# Reading a nanobody interface on a DUF559 domain-containing protein, one edit at a time

The target is a DUF559 domain-containing protein from *Brachybacterium nesterenkovii*, and the binder is a nanobody. Both are numbered sequentially along the chains shown here.

Target: MSHPVEVLCELAGMLGHADLVAAIDSTMSPSFALAGMTAERIRTHAETKGGFRHKRRLLSALADARPGVRSPGETFMRLILREAGFPEPEVAVEVWDPLARKRRYIDAGFREGNVGLEDDGDVHRVTRGAWRADEARRDGLATAGWVLRRMTGGDLPRPDAFLLRVRQAFLERGLDAPAPGDWRGRRLLVGAMDHEFSRRW

Starting nanobody: DVQLVESGGGVVQPGGSLRLSCVASGYISSLSFMGWYRQAPGKEREKVAHILKDGNTWYADSAKGRFTISRDESKNTVYLQMNSLRPEDTAAYYCRAIDASLEKSYWGQGTLVTVSS

Co-folded model of the target and the binder:
Amino acid sequence: MSHPVEVLCELAGMLGHADLVAAIDSTMSPSFALAGMTAERIRTHAETKGGFRHKRRLLSALADARPGVRSPGETFMRLILREAGFPEPEVAVEVWDPLARKRRYIDAGFREGNVGLEDDGDVHRVTRGAWRADEARRDGLATAGWVLRRMTGGDLPRPDAFLLRVRQAFLERGLDAPAPGDWRGRRLLVGAMDHEFSRRW
Amino acid sequence: DVQLVESGGGVVQPGGSLRLSCVASGYISSLSFMGWYRQAPGKEREKVAHILKDGNTWYADSAKGRFTISRDESKNTVYLQMNSLRPEDTAAYYCRAIDASLEKSYWGQGTLVTVSS
């Protein structure tokens, strides 16, 4: 059985930057079987392994990797925002829901202005119960003062509309945001392949 | 062209209260955001509270439970009621207003709050 960090070392030669960041985020995900994987452990293993091809690429992607990410779409959302000039969001933001009287988690967000970001993956709410639960969650977060902005599947290849919606929320909440000219004409997600299968690790 | 004028600052003992006011004047079409910021000597400016046109409020952790923001739309005025004041609340307090549709942000000149015995 291959050590998970050895798999990342091999993937550094096969994946572009964004996909490699998503792969590293996956190893640090709360739902990954290797709980306790950290950026420090990965870096230590890679550095003590000695020289290997693509070590620089691995360490570069590792610098952009974050714990608590639950899907590649969340990784890509974070990278797009940073490259566009937004501040980096906090991953897995915990918010008290005063209506349900319980903790909720937003994929990513900004506590200063209560701006939440969610990657709306391909998972649909197919039951009435699931639909009502999602509606109750949104109501509770709104009551807690949060505005949510969703990134959908069409936004990955063409993020301008999503970024404009995030920017508008920032301006309304007194946060500094990049101008559209700061991100237009630039490639915001470098080294990601077909996103459909990457969004489902 | 919007001008913001703060008032209500002063010197108060720990545990005391102050009410800050900020009046917006000039050409005002719509202010989506009004808020209070503060800057203590040697520190960066930080947001204390905001209130949106729809009435939603936000408070920094340091202000929650002690400060209350409100606005009077008819007067284009925002207030900050500061109760249970502490020495660490000593700062210059600045008003900010934003017209998000015009993408314009306005700042007041500030009012000084000193909490000391």

Nothing here was measured: the structures are predicted, and each verdict on binding comes from scoring those predicted interfaces.

## 1. Leucine 52 to arginine

The starting design is the first baseline. Its Leu52, in CDR2, packs against the target's Arg173. This variant replaces that greasy side chain with a long, positively charged one.

The edit is predicted to be strongly deleterious, scoring far below the baseline, which stays as it was. The model no longer places the binder with confidence, so Arg52 has no contacts to read. A likely reason is charge: arginine 52 would sit where leucine met another arginine, and like charges repel.

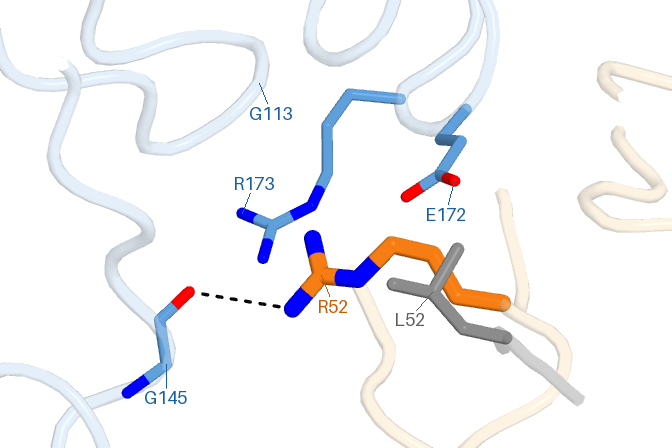
Leucine 52 to arginine, with the old side chain in gray, the new one in orange and target residues in blue, including Arg173 and Glu172. Throughout, dashed lines are the polar contacts of just the one model drawn; the description keeps to bonds found in a majority of the models.

## 2. Histidine 50 to tyrosine, with arginine 96 to glutamate

His50, in CDR2, makes only slight contact with the target's Gly113 and Arg173. Arg96, in CDR3, does more, hydrogen-bonding through its side chain to the backbone of the target's Gly174. The variant changes both, enlarging the first residue and reversing the charge of the second.

It scores far below the baseline, and neither edit is kept. No reliable placement emerges for either new side chain. Losing the arginine's hydrogen bond may contribute, but the two edits came together and cannot be judged separately.

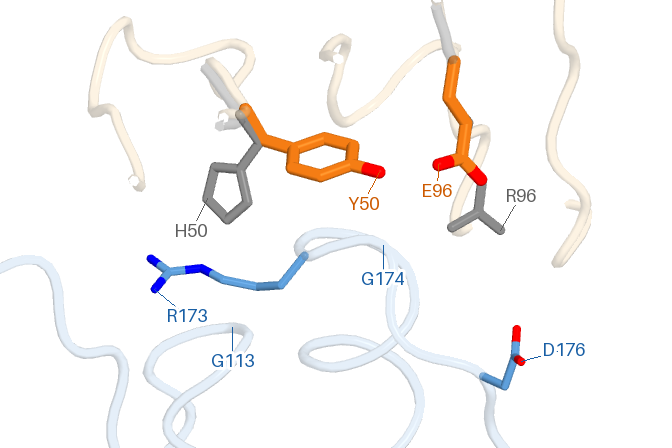
Histidine 50 to tyrosine and arginine 96 to glutamate, laid onto the baseline's pose near the target's Gly113, Arg173 and Gly174.

## 3. Histidine 50 to tryptophan

Here position 50 changes alone. The baseline's His50 still has only its light touch on Gly113 and Arg173, and tryptophan is a much bulkier aromatic.

The prediction is deleterious, though less severely than for the previous variant, and histidine stays. The modelled pose is again too uncertain to show what Trp50 would touch. Since histidine had little contact to lose, the extra bulk is a plausible culprit.

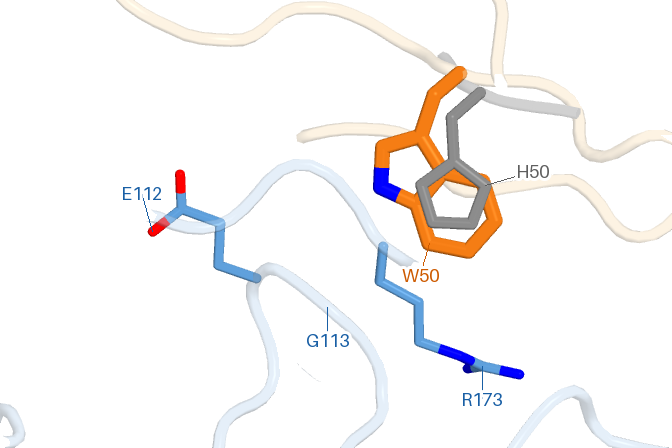
Histidine 50 to tryptophan, beside the target's Glu112, Gly113 and Arg173.

## 4. Phenylalanine 33 to arginine, with leucine 52 to tyrosine

Phe33, in CDR1, packs on the target's Arg173 and Gly174, while Leu52 packs on Arg173. The variant puts a positive charge at the first position and a larger, partly polar aromatic at the second.

Together the edits are predicted to be strongly deleterious, and the baseline is unchanged. The binder has no dependable position in the model. Placing Arg33 near the target's Arg173 could bring repulsion, but this variant alone cannot divide the blame.

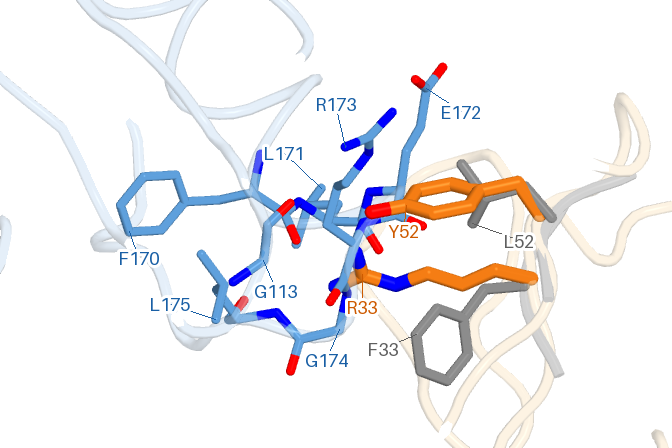
Phenylalanine 33 to arginine and leucine 52 to tyrosine, laid onto the baseline's pose around the target's Glu172, Arg173 and Gly174.

## 5. Tryptophan 58 to asparagine

Trp58, at the far end of CDR2, packs on the target's Glu112 and hydrogen-bonds through its side chain to the backbone of Arg111 and Glu112. Asparagine can still form hydrogen bonds, but it is smaller and polar.

This variant falls far below the baseline, so tryptophan remains. Asn58 cannot be placed with any certainty. The likely cost is the broad nonpolar surface that tryptophan supplied.

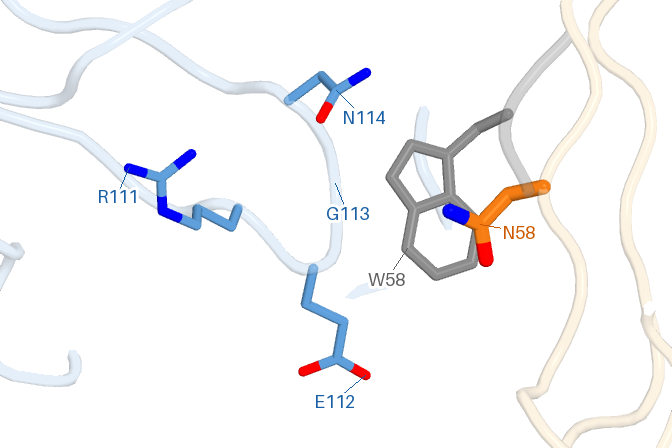
Tryptophan 58 to asparagine, near the target's Arg111, Glu112, Gly113 and Asn114.

## 6. Tryptophan 58 to leucine

The same tryptophan, with the same packing and hydrogen bonds, is now exchanged for leucine. This side chain is smaller and cannot hydrogen-bond, but it is still hydrophobic.

The edit is predicted to be beneficial, and leucine 58 joins the baseline. It packs on the target's Gly113 and Asn114, while the binder's Lys47 gives up its packing on Glu112. Leucine's success where asparagine failed suggests that nonpolar character matters more here than hydrogen bonding.

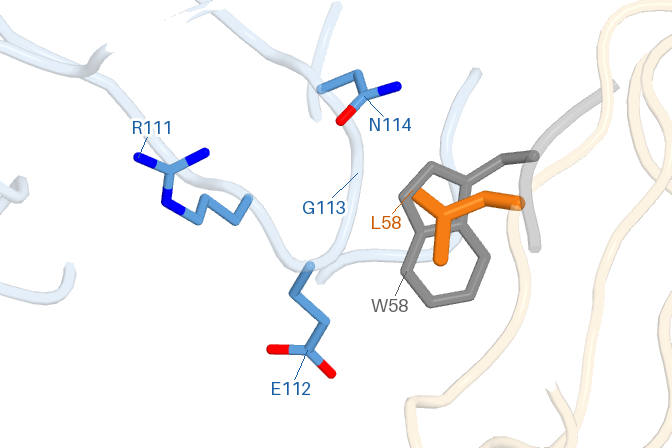
Tryptophan 58 to leucine, near the target's Glu112, Gly113 and Asn114.

## 7. Leucine 58 to lysine, with alanine 100 to asparagine

In the new baseline, Leu58 packs on Gly113 and Asn114, and Ala100, in CDR3, packs on the target's Glu172. Both small or greasy side chains become polar, and the lysine is charged as well.

The pair scores far below the baseline and is dropped. Neither replacement has a trustworthy pose. Lysine's charge fits poorly with the preference seen so far at position 58, though asparagine 100 may share responsibility.

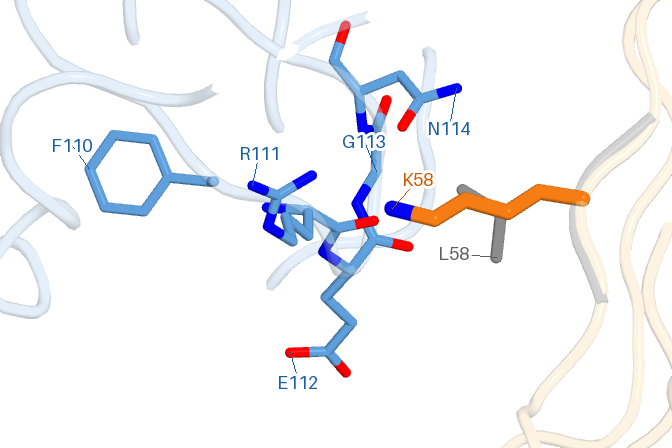
Leucine 58 to lysine, laid onto the baseline's pose near the target's Glu112, Gly113 and Asn114.

## 8. Phenylalanine 33 to threonine

Phe33 now packs on the target's Glu172, Arg173 and Gly174. Threonine is small and polar, with no aromatic ring.

The result is predicted to be deleterious, and phenylalanine stays. Thr33 does gain a side-chain hydrogen bond to the backbone of Glu172. Elsewhere, however, Lys47 loses its hydrogen bond to the backbone of Arg173, and Arg96 loses its contacts with Gly174. One new hydrogen bond probably does not repay the lost aromatic surface.

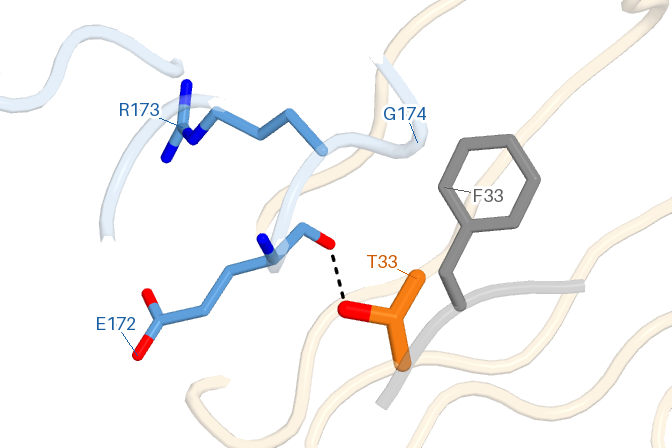
Phenylalanine 33 to threonine, beside the target's Glu172, Arg173 and Gly174.

## 9. Isoleucine 98 to tyrosine

Ile98, in CDR3, packs on the target's Gly174. Tyrosine offers a larger, aromatic side chain with a polar tip.

This edit scores above the baseline and is carried forward. Tyr98 packs on the target's Leu171 instead. Around it, Ser32 packs on Glu172, His50 packs on Gly174, and Lys47 trades its backbone hydrogen bonds for a salt bridge with Glu112. Leu58 loses its packing on Asn114. The ring's added surface against a hydrophobic leucine is a reasonable explanation.

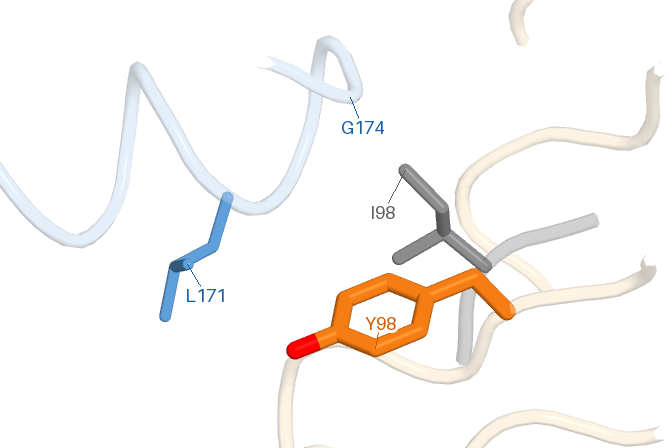
Isoleucine 98 to tyrosine, near the target's Leu171 and Gly174.

## 10. Aspartate 54 to threonine

Asp54, in CDR2, forms a salt bridge with the target's Arg173. Threonine is of similar size but uncharged.

The change is predicted to be strongly deleterious, and aspartate is retained. Confidence in the modelled complex collapses, leaving no contacts to compare. Losing the negative charge opposite Arg173 is the simplest explanation.

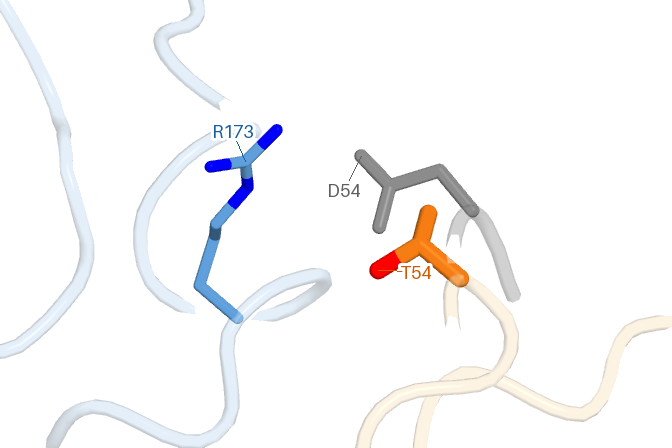
Aspartate 54 to threonine, facing the target's Arg173.

## 11. Leucine 52 to tyrosine, with glutamate 103 to aspartate

Leu52 packs on Arg173. Glu103, in CDR3, packs on Leu171 and forms a salt bridge with the target's Arg167. Tyrosine enlarges the first side chain, and aspartate shortens the second while keeping its charge.

The outcome is neutral, about level with the baseline, so neither edit is adopted. Tyr52 keeps the packing on Arg173 and adds a side-chain hydrogen bond to its backbone, but Asp103 has only faint contact with Arg167 and Leu171. Asp54 also loses its salt bridge. Gains and losses may roughly cancel.

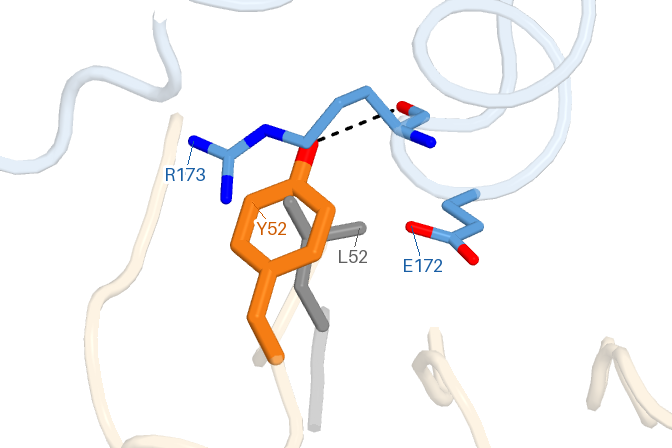
Leucine 52 to tyrosine, near the target's Glu172 and Arg173.

## 12. Leucine 52 to tyrosine, with aspartate 54 to glutamate

Tyrosine 52 returns with a different partner. In the baseline, Leu52 packs on Arg173 and Asp54 forms a salt bridge with it. Glutamate keeps the acid's charge on a longer side chain.

This variant scores above the baseline, and both edits are carried forward. Tyr52 packs on Arg173 and hydrogen-bonds to its backbone, while Glu54 preserves the salt bridge. Keeping that charge pair probably helps, but the gain cannot be assigned to either edit.

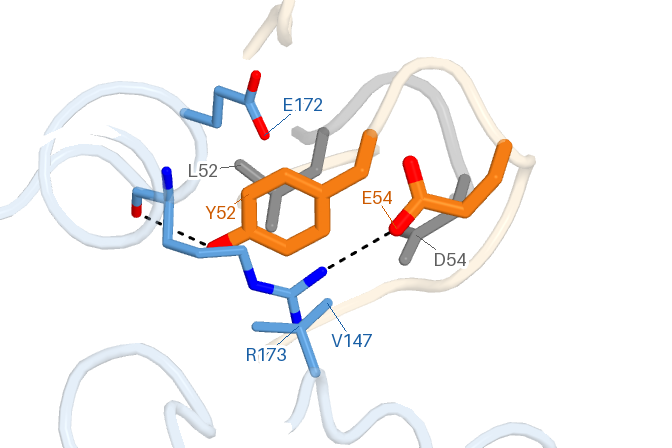
Leucine 52 to tyrosine and aspartate 54 to glutamate, around the target's Arg173.

## 13. Tyrosine 52 to leucine, with leucine 58 to tryptophan

Both positions go back to their starting residues, now alongside Tyr98 and Glu54. Before the change, Tyr52 packs on Arg173 and hydrogen-bonds to its backbone, while Leu58 packs on Gly113.

The pair is predicted to be beneficial and enters the baseline. The binder shifts on the target: Leu52 packs on Asn114 and Arg173, Trp58 packs on Glu112, and Lys47 regains its salt bridge with Glu112. Glu103 loses its own with Arg167. With the whole pose moving, the contacts do not show which edit matters more.

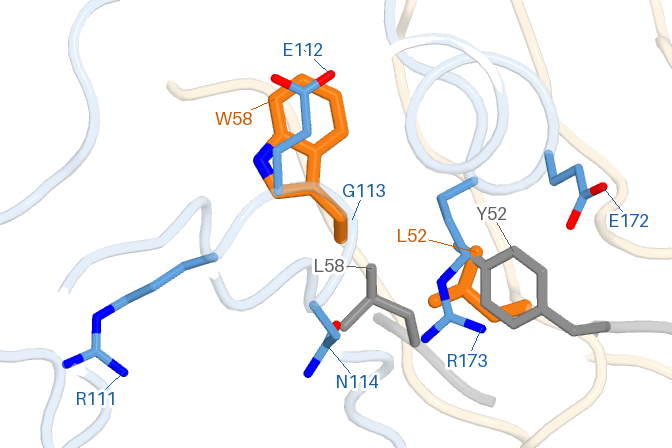
Tyrosine 52 to leucine and leucine 58 to tryptophan, near the target's Glu112, Asn114 and Arg173.

## 14. Leucine 52 to isoleucine, with glutamate 54 to aspartate

Leu52 packs on Asn114 and Arg173. Glu54 packs on the target's Gly145 and holds the salt bridge with Arg173. Both replacements are conservative, one a reshaped hydrophobic and the other a shorter acid.

Even so, the variant scores far below the baseline and is not kept. No firm pose is predicted. The contacts do not explain so large a drop, especially as aspartate 54 served in earlier baselines.

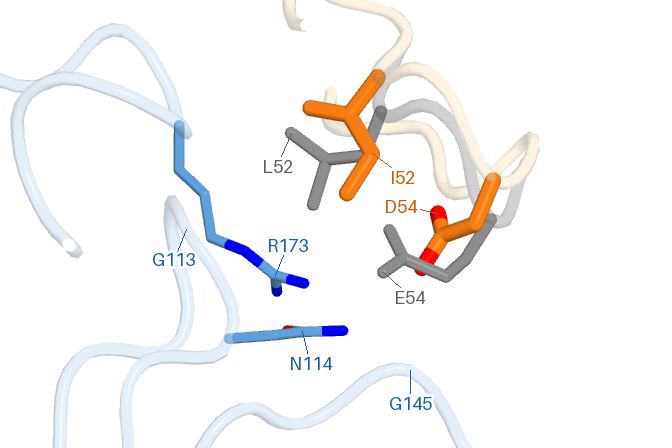
Leucine 52 to isoleucine and glutamate 54 to aspartate, near the target's Asn114, Gly145 and Arg173.

## 15. Glutamate 54 to leucine

Glu54 again starts with its packing on Gly145 and its salt bridge to Arg173. Leucine is hydrophobic and carries no charge.

The edit is predicted to be strongly deleterious, so glutamate stays. Leu54 finds no lasting contact with the target, and neighboring Leu52 loses its packing on Asn114. As with threonine, the missing negative charge is the likely problem.

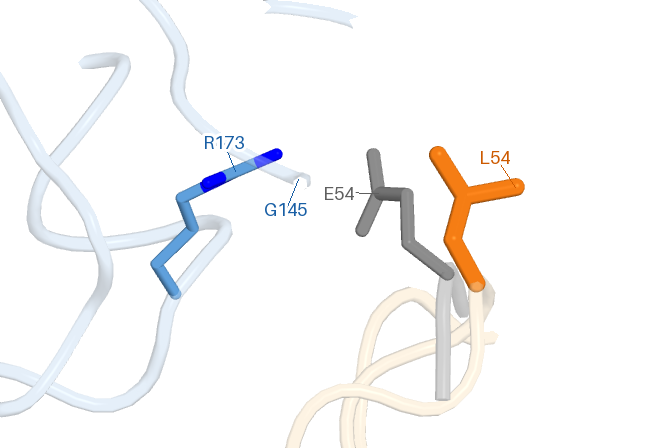
Glutamate 54 to leucine, near the target's Gly145 and Arg173.

## The overall best design

The best design is the variant from trial 13, predicted to score far above the start. Since positions 52 and 58 returned to their original residues, it differs from the start only by tyrosine 98 and glutamate 54.

Final nanobody: DVQLVESGGGVVQPGGSLRLSCVASGYISSLSFMGWYRQAPGKEREKVAHILKEGNTWYADSAKGRFTISRDESKNTVYLQMNSLRPEDTAAYYCRAYDASLEKSYWGQGTLVTVSS

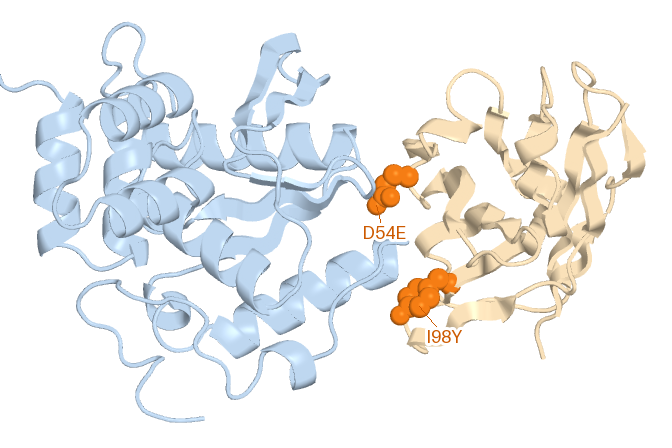
The whole final complex, with the target in pale blue, the binder in pale orange and the side chains that differ from the start as orange spheres.

## What this target wants from a binder

The predictions favor a nanobody that answers the target's Arg173 with a negative charge and surrounds it with hydrophobic and aromatic side chains. Position 54 needs an acid: threonine and leucine each fail badly alone. Glutamate is in the best design, but its advantage over aspartate was never isolated.

Position 33 favors phenylalanine, whose ring packs across Glu172, Arg173 and Gly174. Position 98 favors tyrosine over isoleucine. Position 58 wants a hydrophobic side chain, and whether leucine or tryptophan is better seems to depend on the rest of the interface. Asparagine fails there, and lysine fails in company with another edit.

At position 52, leucine serves well and tyrosine can be tolerated, while arginine is best avoided. Isoleucine remains unresolved because it was tried only with a second edit. Histidine is the safer choice at position 50, since tryptophan alone scores worse. Beyond these sites, Lys47 is worth preserving for its modelled salt bridge with Glu112, although no edit tested it directly.